A methionine on one of the target's helices lay at the center of this binding site, where two phenylalanines of the starting binder met it. The target was phage FluMu protein Com from Streptomyces, possibly a single domain of it, and the binder was a helical miniprotein of 64 residues. All structures and outcomes described here were computed, and none was measured.

Target sequence: MKRCPDCGETKPLNAFYSSQSHTSTTKTSAHCRECSRRRNREYRARNAEAITARRRAARQTPEGLRKSRDRDLRRHYGISLVDLERMIHAQENRCGICSDEFTSHKQTHVDHCHRTGSIRGILCATCNLMLGHAKDDQQRLLAAAQYLEPPSW

Starting binder: MSREERRRALIEKYREYERRFIRLYRELQRALRSGRASKKEISFIEFQLGYPYRKMRQIEFKLQ

Predicted complex (target, then binder):
């Protein structure tokens, strides 16, 4: 019979695990099986929180941010981050419409033809939204450009 | 900058993009003839052609 110091109950030795603790002179665990199992569950719960926090921190590193962008690009556009970087380089790091230089790759938008799925270019946020508001309608955009011409009189 | 200087700069820029377009077009034709280029390689060269093409069209519009 051995008393569990955690629950305070005196139990047969078969209610304890075998143990080789350096703090114990007995061949059984310090706590009964029930208390040991509860302590292990609590330990695993705290460890799960630490694992979640470590994974979140890893995602915030430069490498983690690159992996996240790469995954999103592959899912949404079927291209890798390396592919996107090659495309931006081919455009001299400038928006395909307005030619403004990209200040961050986070501000780059993949533009594709909704009908065919082909990638037309890499755009800044403003030009990407402009096409969206124009519903990709070339005639609307041409009319808007003509509308903005100063009067000849 | 004078009007003539502006036009000369645009024409020179146009020729830079034209050279890039011709180089890429030749690269595309070589890739197609080889039969060994992947769809991804072909698609990227086609993408690359779009940029100098659009820049040339923009300059043509400015020179009207």
């Amino acid at each position: 019979m051995k008393r569990c110091p955690d629950c305070g109950e005196t139990k047969p030795l078969n209610a304890f695990y075998s143990s080789q603790s350096h703090t114990s002179t007995t061949k059984t665990s310090a706590h009964c099986r029930e208390c040991s199992r509860r302590r292990n569950r609590e330990y695993r719960a705290r460890n799960a929180e630490a694992i979640t926090a470590r994974r979140r921190a890893a995602r915030q590193t430069p490498e983690g941010l690159r992996k996240s962008r790469d995954r999103d690009l592959r899912r949404h556009y079927g291209i890798s981050l390396v592919d996107l970087e090659r495309m931006i380089h081919a455009q001299e790091n400038r928006c395909g419409i307005c030619s403004d230089e990209f200040t961050s790759h986070k501000q780059t938008h993949v533009d594709h033809c909704h009908r065919t799925g082909s990638i037309r270019g890499i755009l800044c946020a403003t030009c990407n939204l402009m096409l969206g508001h124009a519903k990709d309608d070339q005639q609307r955009l041409l009319a808007a450009a003509q509308y903005l011409e100063p009067p000849s009189w | 900058m004078s009007r003539e200087e502006r036009r000369r700069a645009l024409i020179e820029k146009y020729r830079e993009y034209e050279r890039r377009f011709i180089r890429l077009y030749r690269e595309l034709q070589r890739a197609l003839r080889s039969g060994r280029a992947s769809k991804k390689e072909i698609s990227f060269i086609e993408f690359q052609l779009g940029y100098p093409y659009r820049k040339m069209r923009q300059i043509e519009f400015k020179l009207q």

The binder's second helix supplied most of the interface, with Phe44, Phe47 and Tyr51 lying against the target and polar side chains on either side. Each candidate was made from the working design, the best so far, and compared with it. All mutations were in the binder, and residues belong to the binder unless assigned to the target.

The first candidate carried p.Ile22Ala, at a first-helix position with no stable target contact. Predicted affinity was essentially unchanged, and the starting design stayed. Alanine made no contact either, and Arg54 newly leaned on target Arg120 without evident benefit.

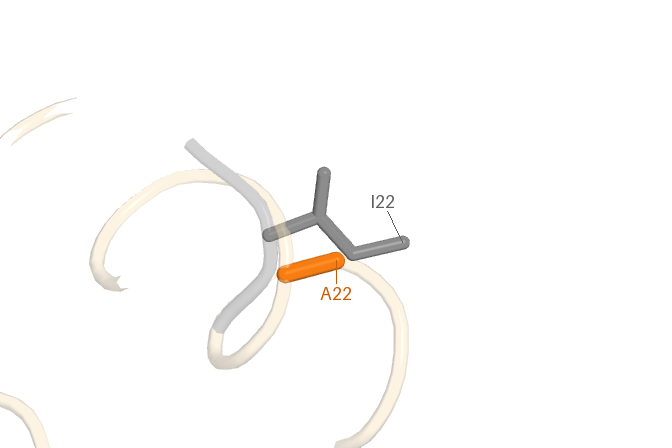
The site of p.Ile22Ala has no target residue near enough to draw; close-ups show old side chains in gray, new ones in orange and target residues in blue. Here and below, any dashes link polar atoms that lie close in one sampled model; the text follows the consensus of the predictions, so the two can differ.

Next came p.Lys40Ser, p.Phe44His and p.Phe47Trp. Lys40 had formed a salt bridge with target Asp83, Phe44 had rested on target Arg86 and Met87, and Phe47 on target Met87, Gln91, Ile119 and Gly121. The candidate ranked far lower, with no reliable placement on the target. Lost charge, added polarity and extra bulk could each have contributed.

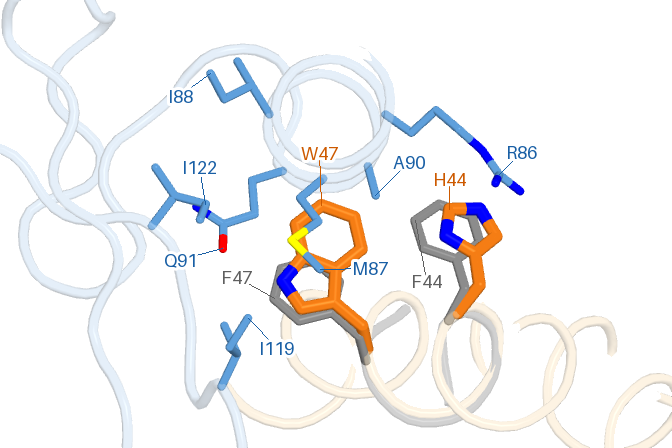
Mutations p.Phe47Trp and p.Phe44His are overlaid on the earlier pose, near target Arg86, Met87, Gln91 and Ile119.

Another candidate combined p.Arg20Ile, p.Phe44Val and p.Tyr51Phe. Besides Phe44's packing, these involved Arg20's salt bridge to target Glu92 and Tyr51, which lay against target Gln91 and Glu92 and hydrogen-bonded to the latter. Predicted affinity was much lower, and the binding mode was uncertain. Removing polar anchors while shrinking a hydrophobic side chain probably left too little to hold it.

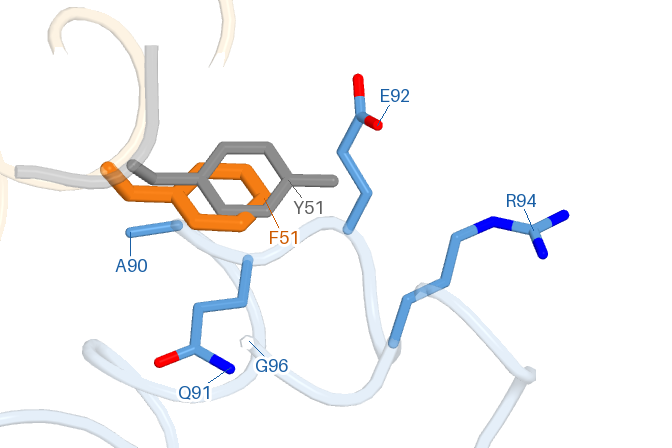
Mutation p.Tyr51Phe appears beside target Ala90, Gln91 and Glu92.

The single mutation p.Pro52Val replaced a second-helix proline that had no lasting target contact. Predicted affinity increased, and this became the working design. Valine also stayed off the target, but Phe44 now reached target Ala90. Proline lacks the backbone NH needed for helical hydrogen bonding, so its removal may have steadied the binding helix.

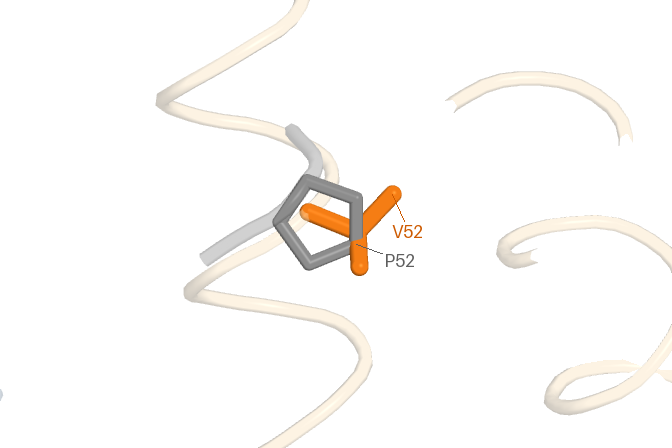
Mutation p.Pro52Val is shown, with no target residue in drawing range.

Further along that helix, p.Gln58Arg replaced a glutamine that was then only grazing target Gly96, Ile97 and Ser99. The candidate was predicted to bind more weakly and was dropped. Arginine hydrogen-bonded to the backbone of target Ile97, but Tyr51 lost a bond to the backbone of target Gln91. The longer side chain may have nudged the helix out of position.

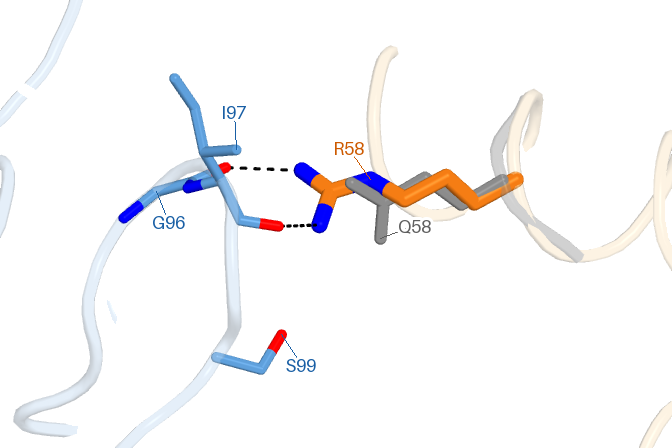
Mutation p.Gln58Arg faces target Gly96, Ile97 and Ser99.

Mutations p.Tyr17His, p.Tyr51Thr and p.Lys55Leu came together. Both tyrosines had hydrogen-bonded to target Glu92, Tyr51 had also packed and bonded with target Gln91, and Lys55 had bonded to target Ser99. The predicted effect was strongly negative. His17 only brushed target Glu92, Thr51 kept just the packing, Leu55 lost contact, and Phe44 left target Ala90. Lys13 gained a salt bridge to target Glu92 and Arg54 a bond to the backbone of target Gly96. These gains apparently could not offset the losses and the approach of Glu16 to the like-charged target Glu92.

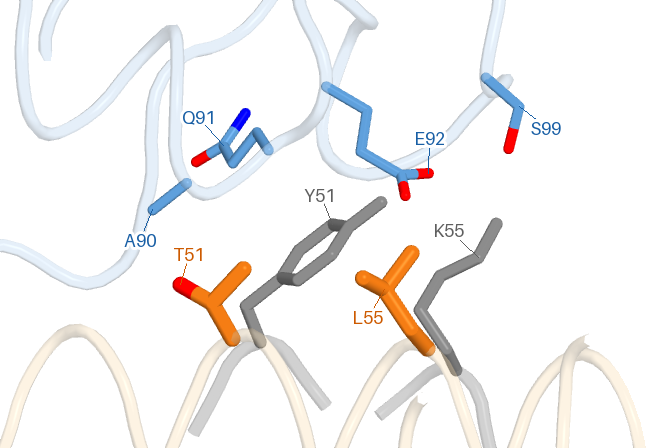
Mutations p.Tyr51Thr and p.Lys55Leu are drawn with target Ala90, Gln91, Glu92 and Ser99.

The next candidate carried p.Arg3Pro, p.Tyr17Phe and p.Lys55Gln. Arg3 had no regular partner, while Tyr17 bonded to target Glu92 and Lys55 to target Ser99. It ranked higher and became the working design. Pro3 and Phe17 made no steady contact, Tyr51 lost its bond to target Glu92, and Gln55 bonded to the backbone of target Gly96. A neutral amide may have suited that loop, although no mutation could be credited alone. The tyrosine bonds to target Glu92 appeared dispensable.

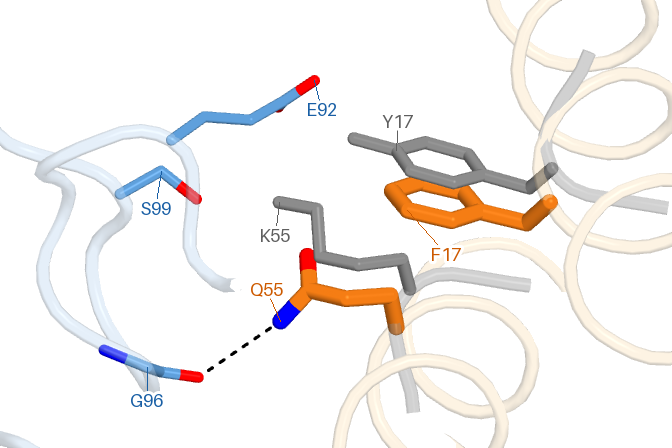
Mutations p.Lys55Gln and p.Tyr17Phe are seen with target Glu92, Gly96 and Ser99.

Mutations p.Phe44Gln, p.Phe47Leu and p.Tyr51Phe then altered the central aromatics, which covered the target from Arg86 and Met87 across to Gln91 and the Ile119 to Gly121 stretch. Predicted affinity decreased sharply. The binder adopted another pose, in which none of the new residues held a contact. The original arrangement probably depended on broad rings covering this surface.

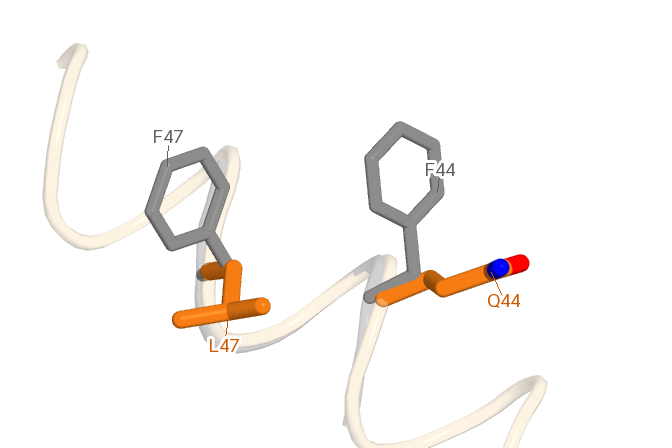
Mutations p.Phe47Leu and p.Phe44Gln are shown with the old binder superposed on the new pose and no target residue nearby.

On its own, p.Phe44Arg replaced the ring lying on target Arg86 and Met87. This candidate was predicted to bind far more weakly. The pose changed, and Arg44 found no stable partner. One mutation had sufficed, plausibly because it removed hydrophobic cover from the methionine and brought positive charge toward the target's arginine.

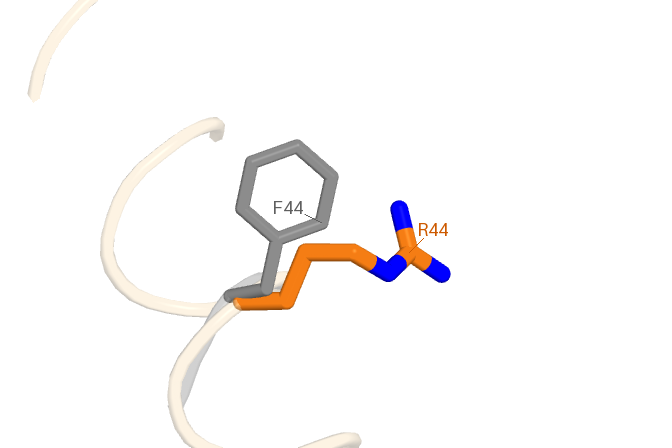
Mutation p.Phe44Arg is shown with the old binder fitted to the new pose and no target residue close by.

Another candidate joined p.Phe47Val, p.Tyr51Asn and p.Gln55Ser. Phe47 had sat between target Met87 and Ile119, Tyr51 against target Gln91, and Gln55 at the backbone of target Gly96. It ranked much lower. The binder settled differently, with all three positions disengaged, perhaps because the shorter side chains could not reach the old partners.

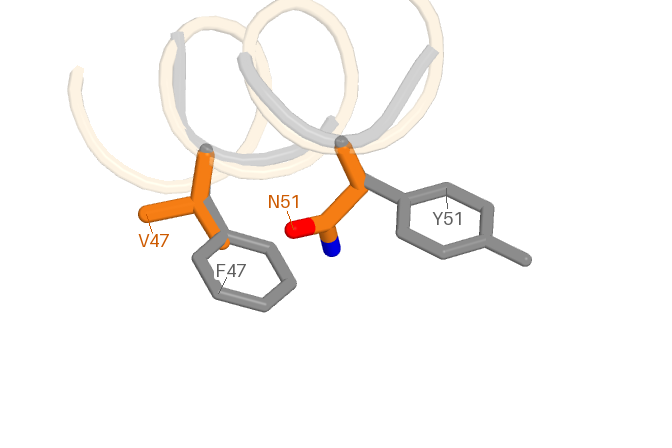
Mutations p.Phe47Val and p.Tyr51Asn appear with the old binder aligned to the new pose and no target residue in range.

Mutations p.Lys40Gln, p.Phe47Asn and p.Arg54Gln involved the salt bridge to target Asp83, the central ring, and Arg54, which lay along target Arg120 and bonded to its backbone. Predicted affinity fell steeply, and no dependable pose emerged. Neutral amides presumably replaced neither the charges nor the hydrophobic surface.

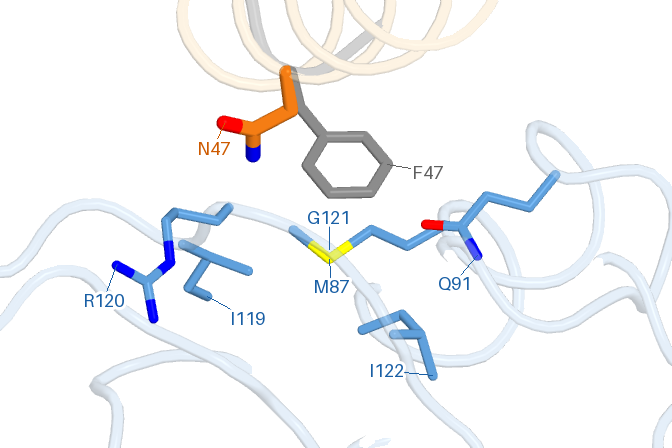
Mutation p.Phe47Asn is placed on the earlier pose among target Met87, Gln91 and Ile119 to Ile122.

The following candidate carried p.Lys40His, p.Gln58Arg and p.Gln64Arg. Lys40 had paired with target Asp83, Gln58 now bonded to the backbone of target Ile97, and the terminal Gln64 had no partner. The predicted effect was markedly negative. His40 packed and hydrogen-bonded with target Asp83, Arg58 bonded to target Ile97 and Ser99, and Arg64 stayed free. Trading a salt bridge for a mostly neutral histidine may have been one cost.

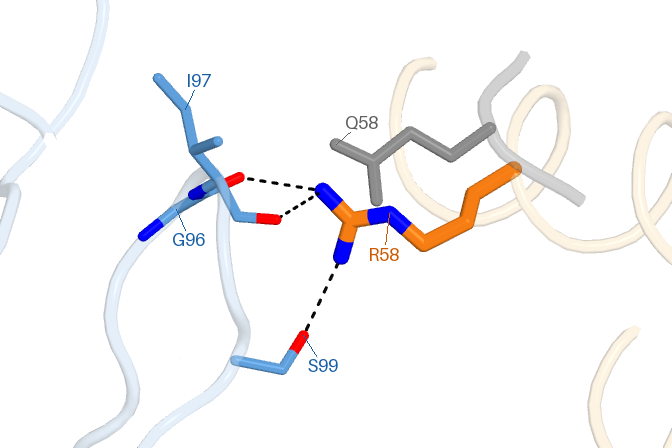
Mutation p.Gln58Arg lies alongside target Gly96, Ile97 and Ser99.

Then p.Gln58Arg was tested alone in this background, again replacing the glutamine bonded to target Ile97. Predicted affinity was far lower. Arginine kept that bond and added one to target Ser99, but Arg20 and Gln55 lost their bonds to the backbones of target Ala90 and Gly96. As before, arginine seemed to gain locally while disturbing other contacts, which could also account for the preceding result.

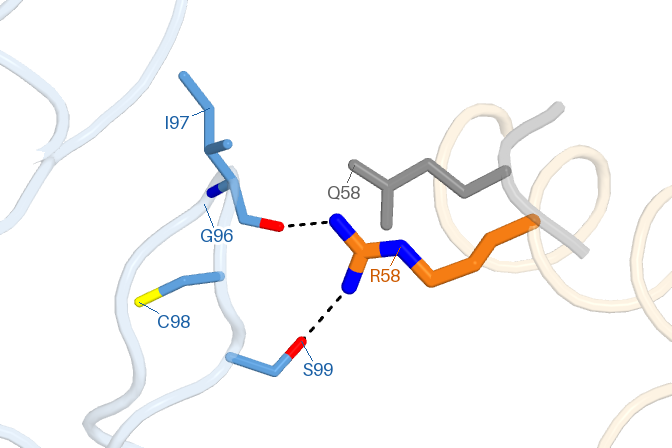
Mutation p.Gln58Arg is drawn against target Gly96, Ile97, Cys98 and Ser99.

Mutations p.Lys13Pro, p.Lys40Arg and p.Phe44Asn followed. Lys13 had just skimmed target Glu92, Lys40 had paired with target Asp83, and Phe44 had covered target Arg86 and Met87. The candidate ranked far lower. It took a different pose, with no persistent contact from the new residues. Losing the ring was a likely cause, and a mid-helix proline may have added strain.

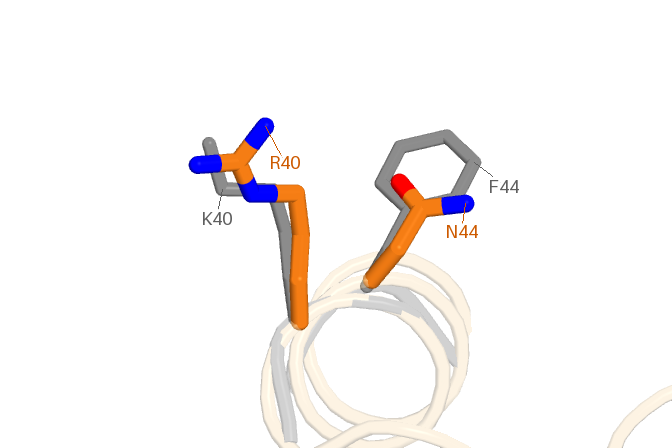
Mutations p.Phe44Asn and p.Lys40Arg are shown with the old binder set on the new pose and no target residue near.

Mutations p.Glu16Arg, p.Phe61Trp and p.Lys62Leu changed positions without steady target contacts. The candidate was predicted to bind more tightly and became the working design. The new residues stayed off the target too, so contacts did not explain the gain. Removing negative charge from the face near target Glu92 was one possibility, but it was never isolated.

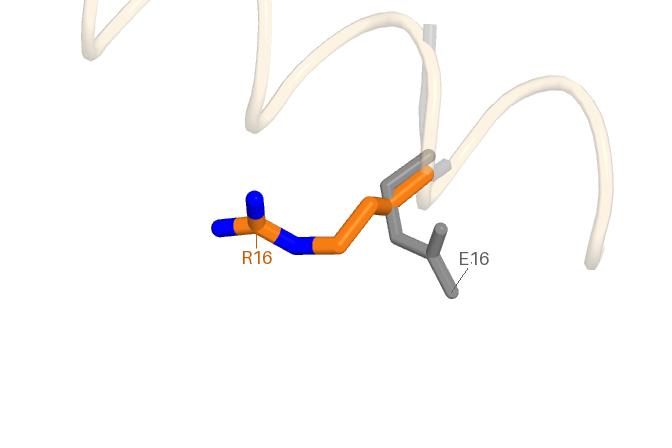
Mutation p.Glu16Arg is shown, with no target residue close enough to include.

Next were p.Arg20Ser, p.Phe47Met and p.Gln48Asn. Arg20 had bonded to the backbone of target Ala90, Gln48 had rested on that alanine, and Phe47 had filled its place beside target Met87. Predicted affinity decreased greatly, and the placement was unreliable. Shorter side chains may have missed target Ala90, and flexible methionine may have imitated a flat ring poorly.

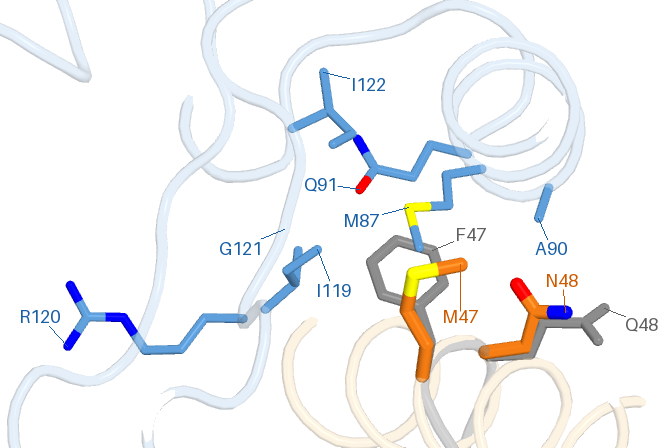
Mutations p.Phe47Met and p.Gln48Asn are superposed on the earlier pose near target Met87, Ala90, Gln91 and Ile119.

A further candidate combined p.Phe17Leu, p.Phe44Ala and p.Arg54Lys. Phe17 had lightly touched target Glu92, Phe44 had lain on target Arg86 and Met87, and Arg54 had engaged target Arg120. The predicted effect was heavily negative, with no trustworthy pose. Alanine probably left the methionine uncovered, and lysine's own effect could not be separated.

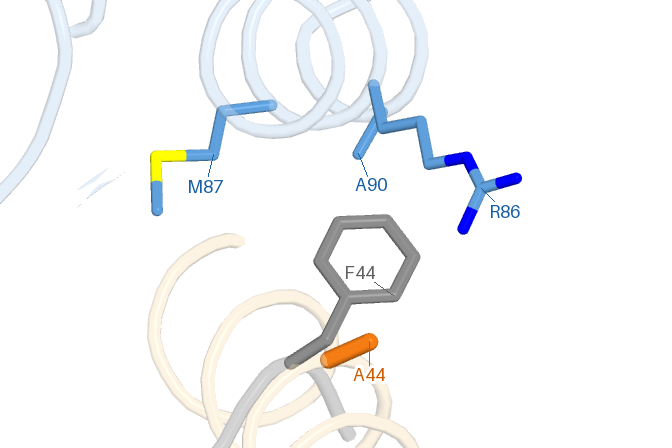
Mutation p.Phe44Ala sits opposite target Arg86, Met87 and Ala90.

Mutations p.Lys13Val, p.Phe17Gln and p.Glu41Ala lay at the periphery, where Lys13 grazed target Ser99, Phe17 grazed target Glu92, and Glu41 had no partner. Predicted affinity was much lower. Val13 and Ala41 made no stable contact, while Gln17 and Tyr51 both gained hydrogen bonds to target Glu92. The contacts did not explain the drop, though Phe17 may have supported the binder's own fold.

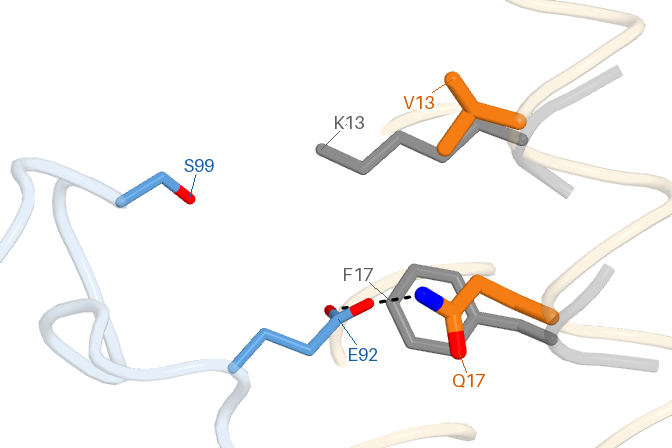
Mutations p.Phe17Gln and p.Lys13Val appear with target Glu92 and Ser99.

Mutations p.Glu41Pro, p.Phe47Glu and p.Arg54Ala replaced the unengaged Glu41, the ring beside target Met87 and Ile119, and the arginine on target Arg120. The candidate ranked far lower and could not be placed with confidence. A carboxylate on a largely nonpolar patch, a helical proline and a lost backbone bond were all plausible causes.

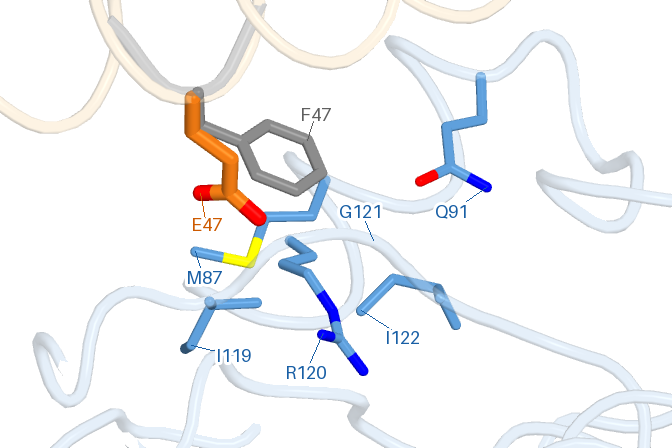
Mutation p.Phe47Glu is modelled on the earlier pose among target Met87, Gln91 and Ile119 to Ile122.

The best design overall carried p.Arg3Pro, p.Glu16Arg, p.Tyr17Phe, p.Pro52Val, p.Lys55Gln, p.Phe61Trp and p.Lys62Leu. It was predicted to bind far more tightly than the start, with a confidently modelled interface.

Final binder: MSPEERRRALIEKYRRFERRFIRLYRELQRALRSGRASKKEISFIEFQLGYVYRQMRQIEWLLQ

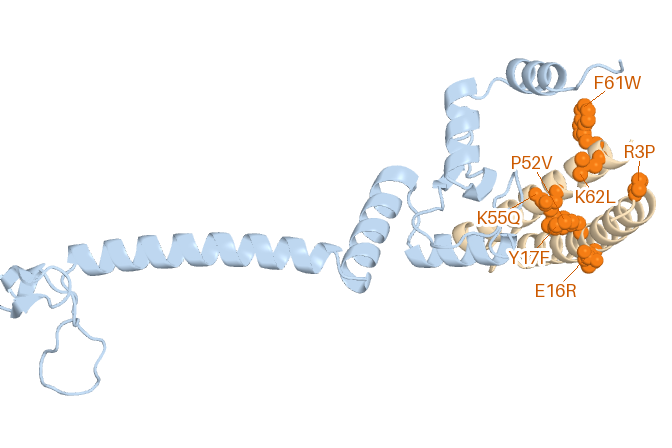
The final complex shows the target in pale blue, the binder in pale orange and the side chains that differ from the start as orange spheres.

The predictions favored an aromatic center, with Phe44 on target Arg86 and Met87, Phe47 on target Met87, Gln91, Ile119 and Gly121, and Tyr51 packed and backbone-bonded to target Gln91. Every candidate that changed one of these ranked far lower, although only position 44 was tested alone. Around them, the favored design kept Lys40 paired with target Asp83 and Gln48 resting on target Ala90. Long polar side chains reached the target's backbone: Arg20 to Ala90, Arg54 to Arg120, Gln55 to Gly96 and Gln58 to Ile97.

The predictions disfavored small, polar or charged replacements for the central rings, and arginine at position 58. Extra hydrogen bonds to target Glu92 or Ser99 did not guarantee higher predicted affinity. The gains came from keeping the center intact while changing its surroundings, including valine in place of proline in the binding helix.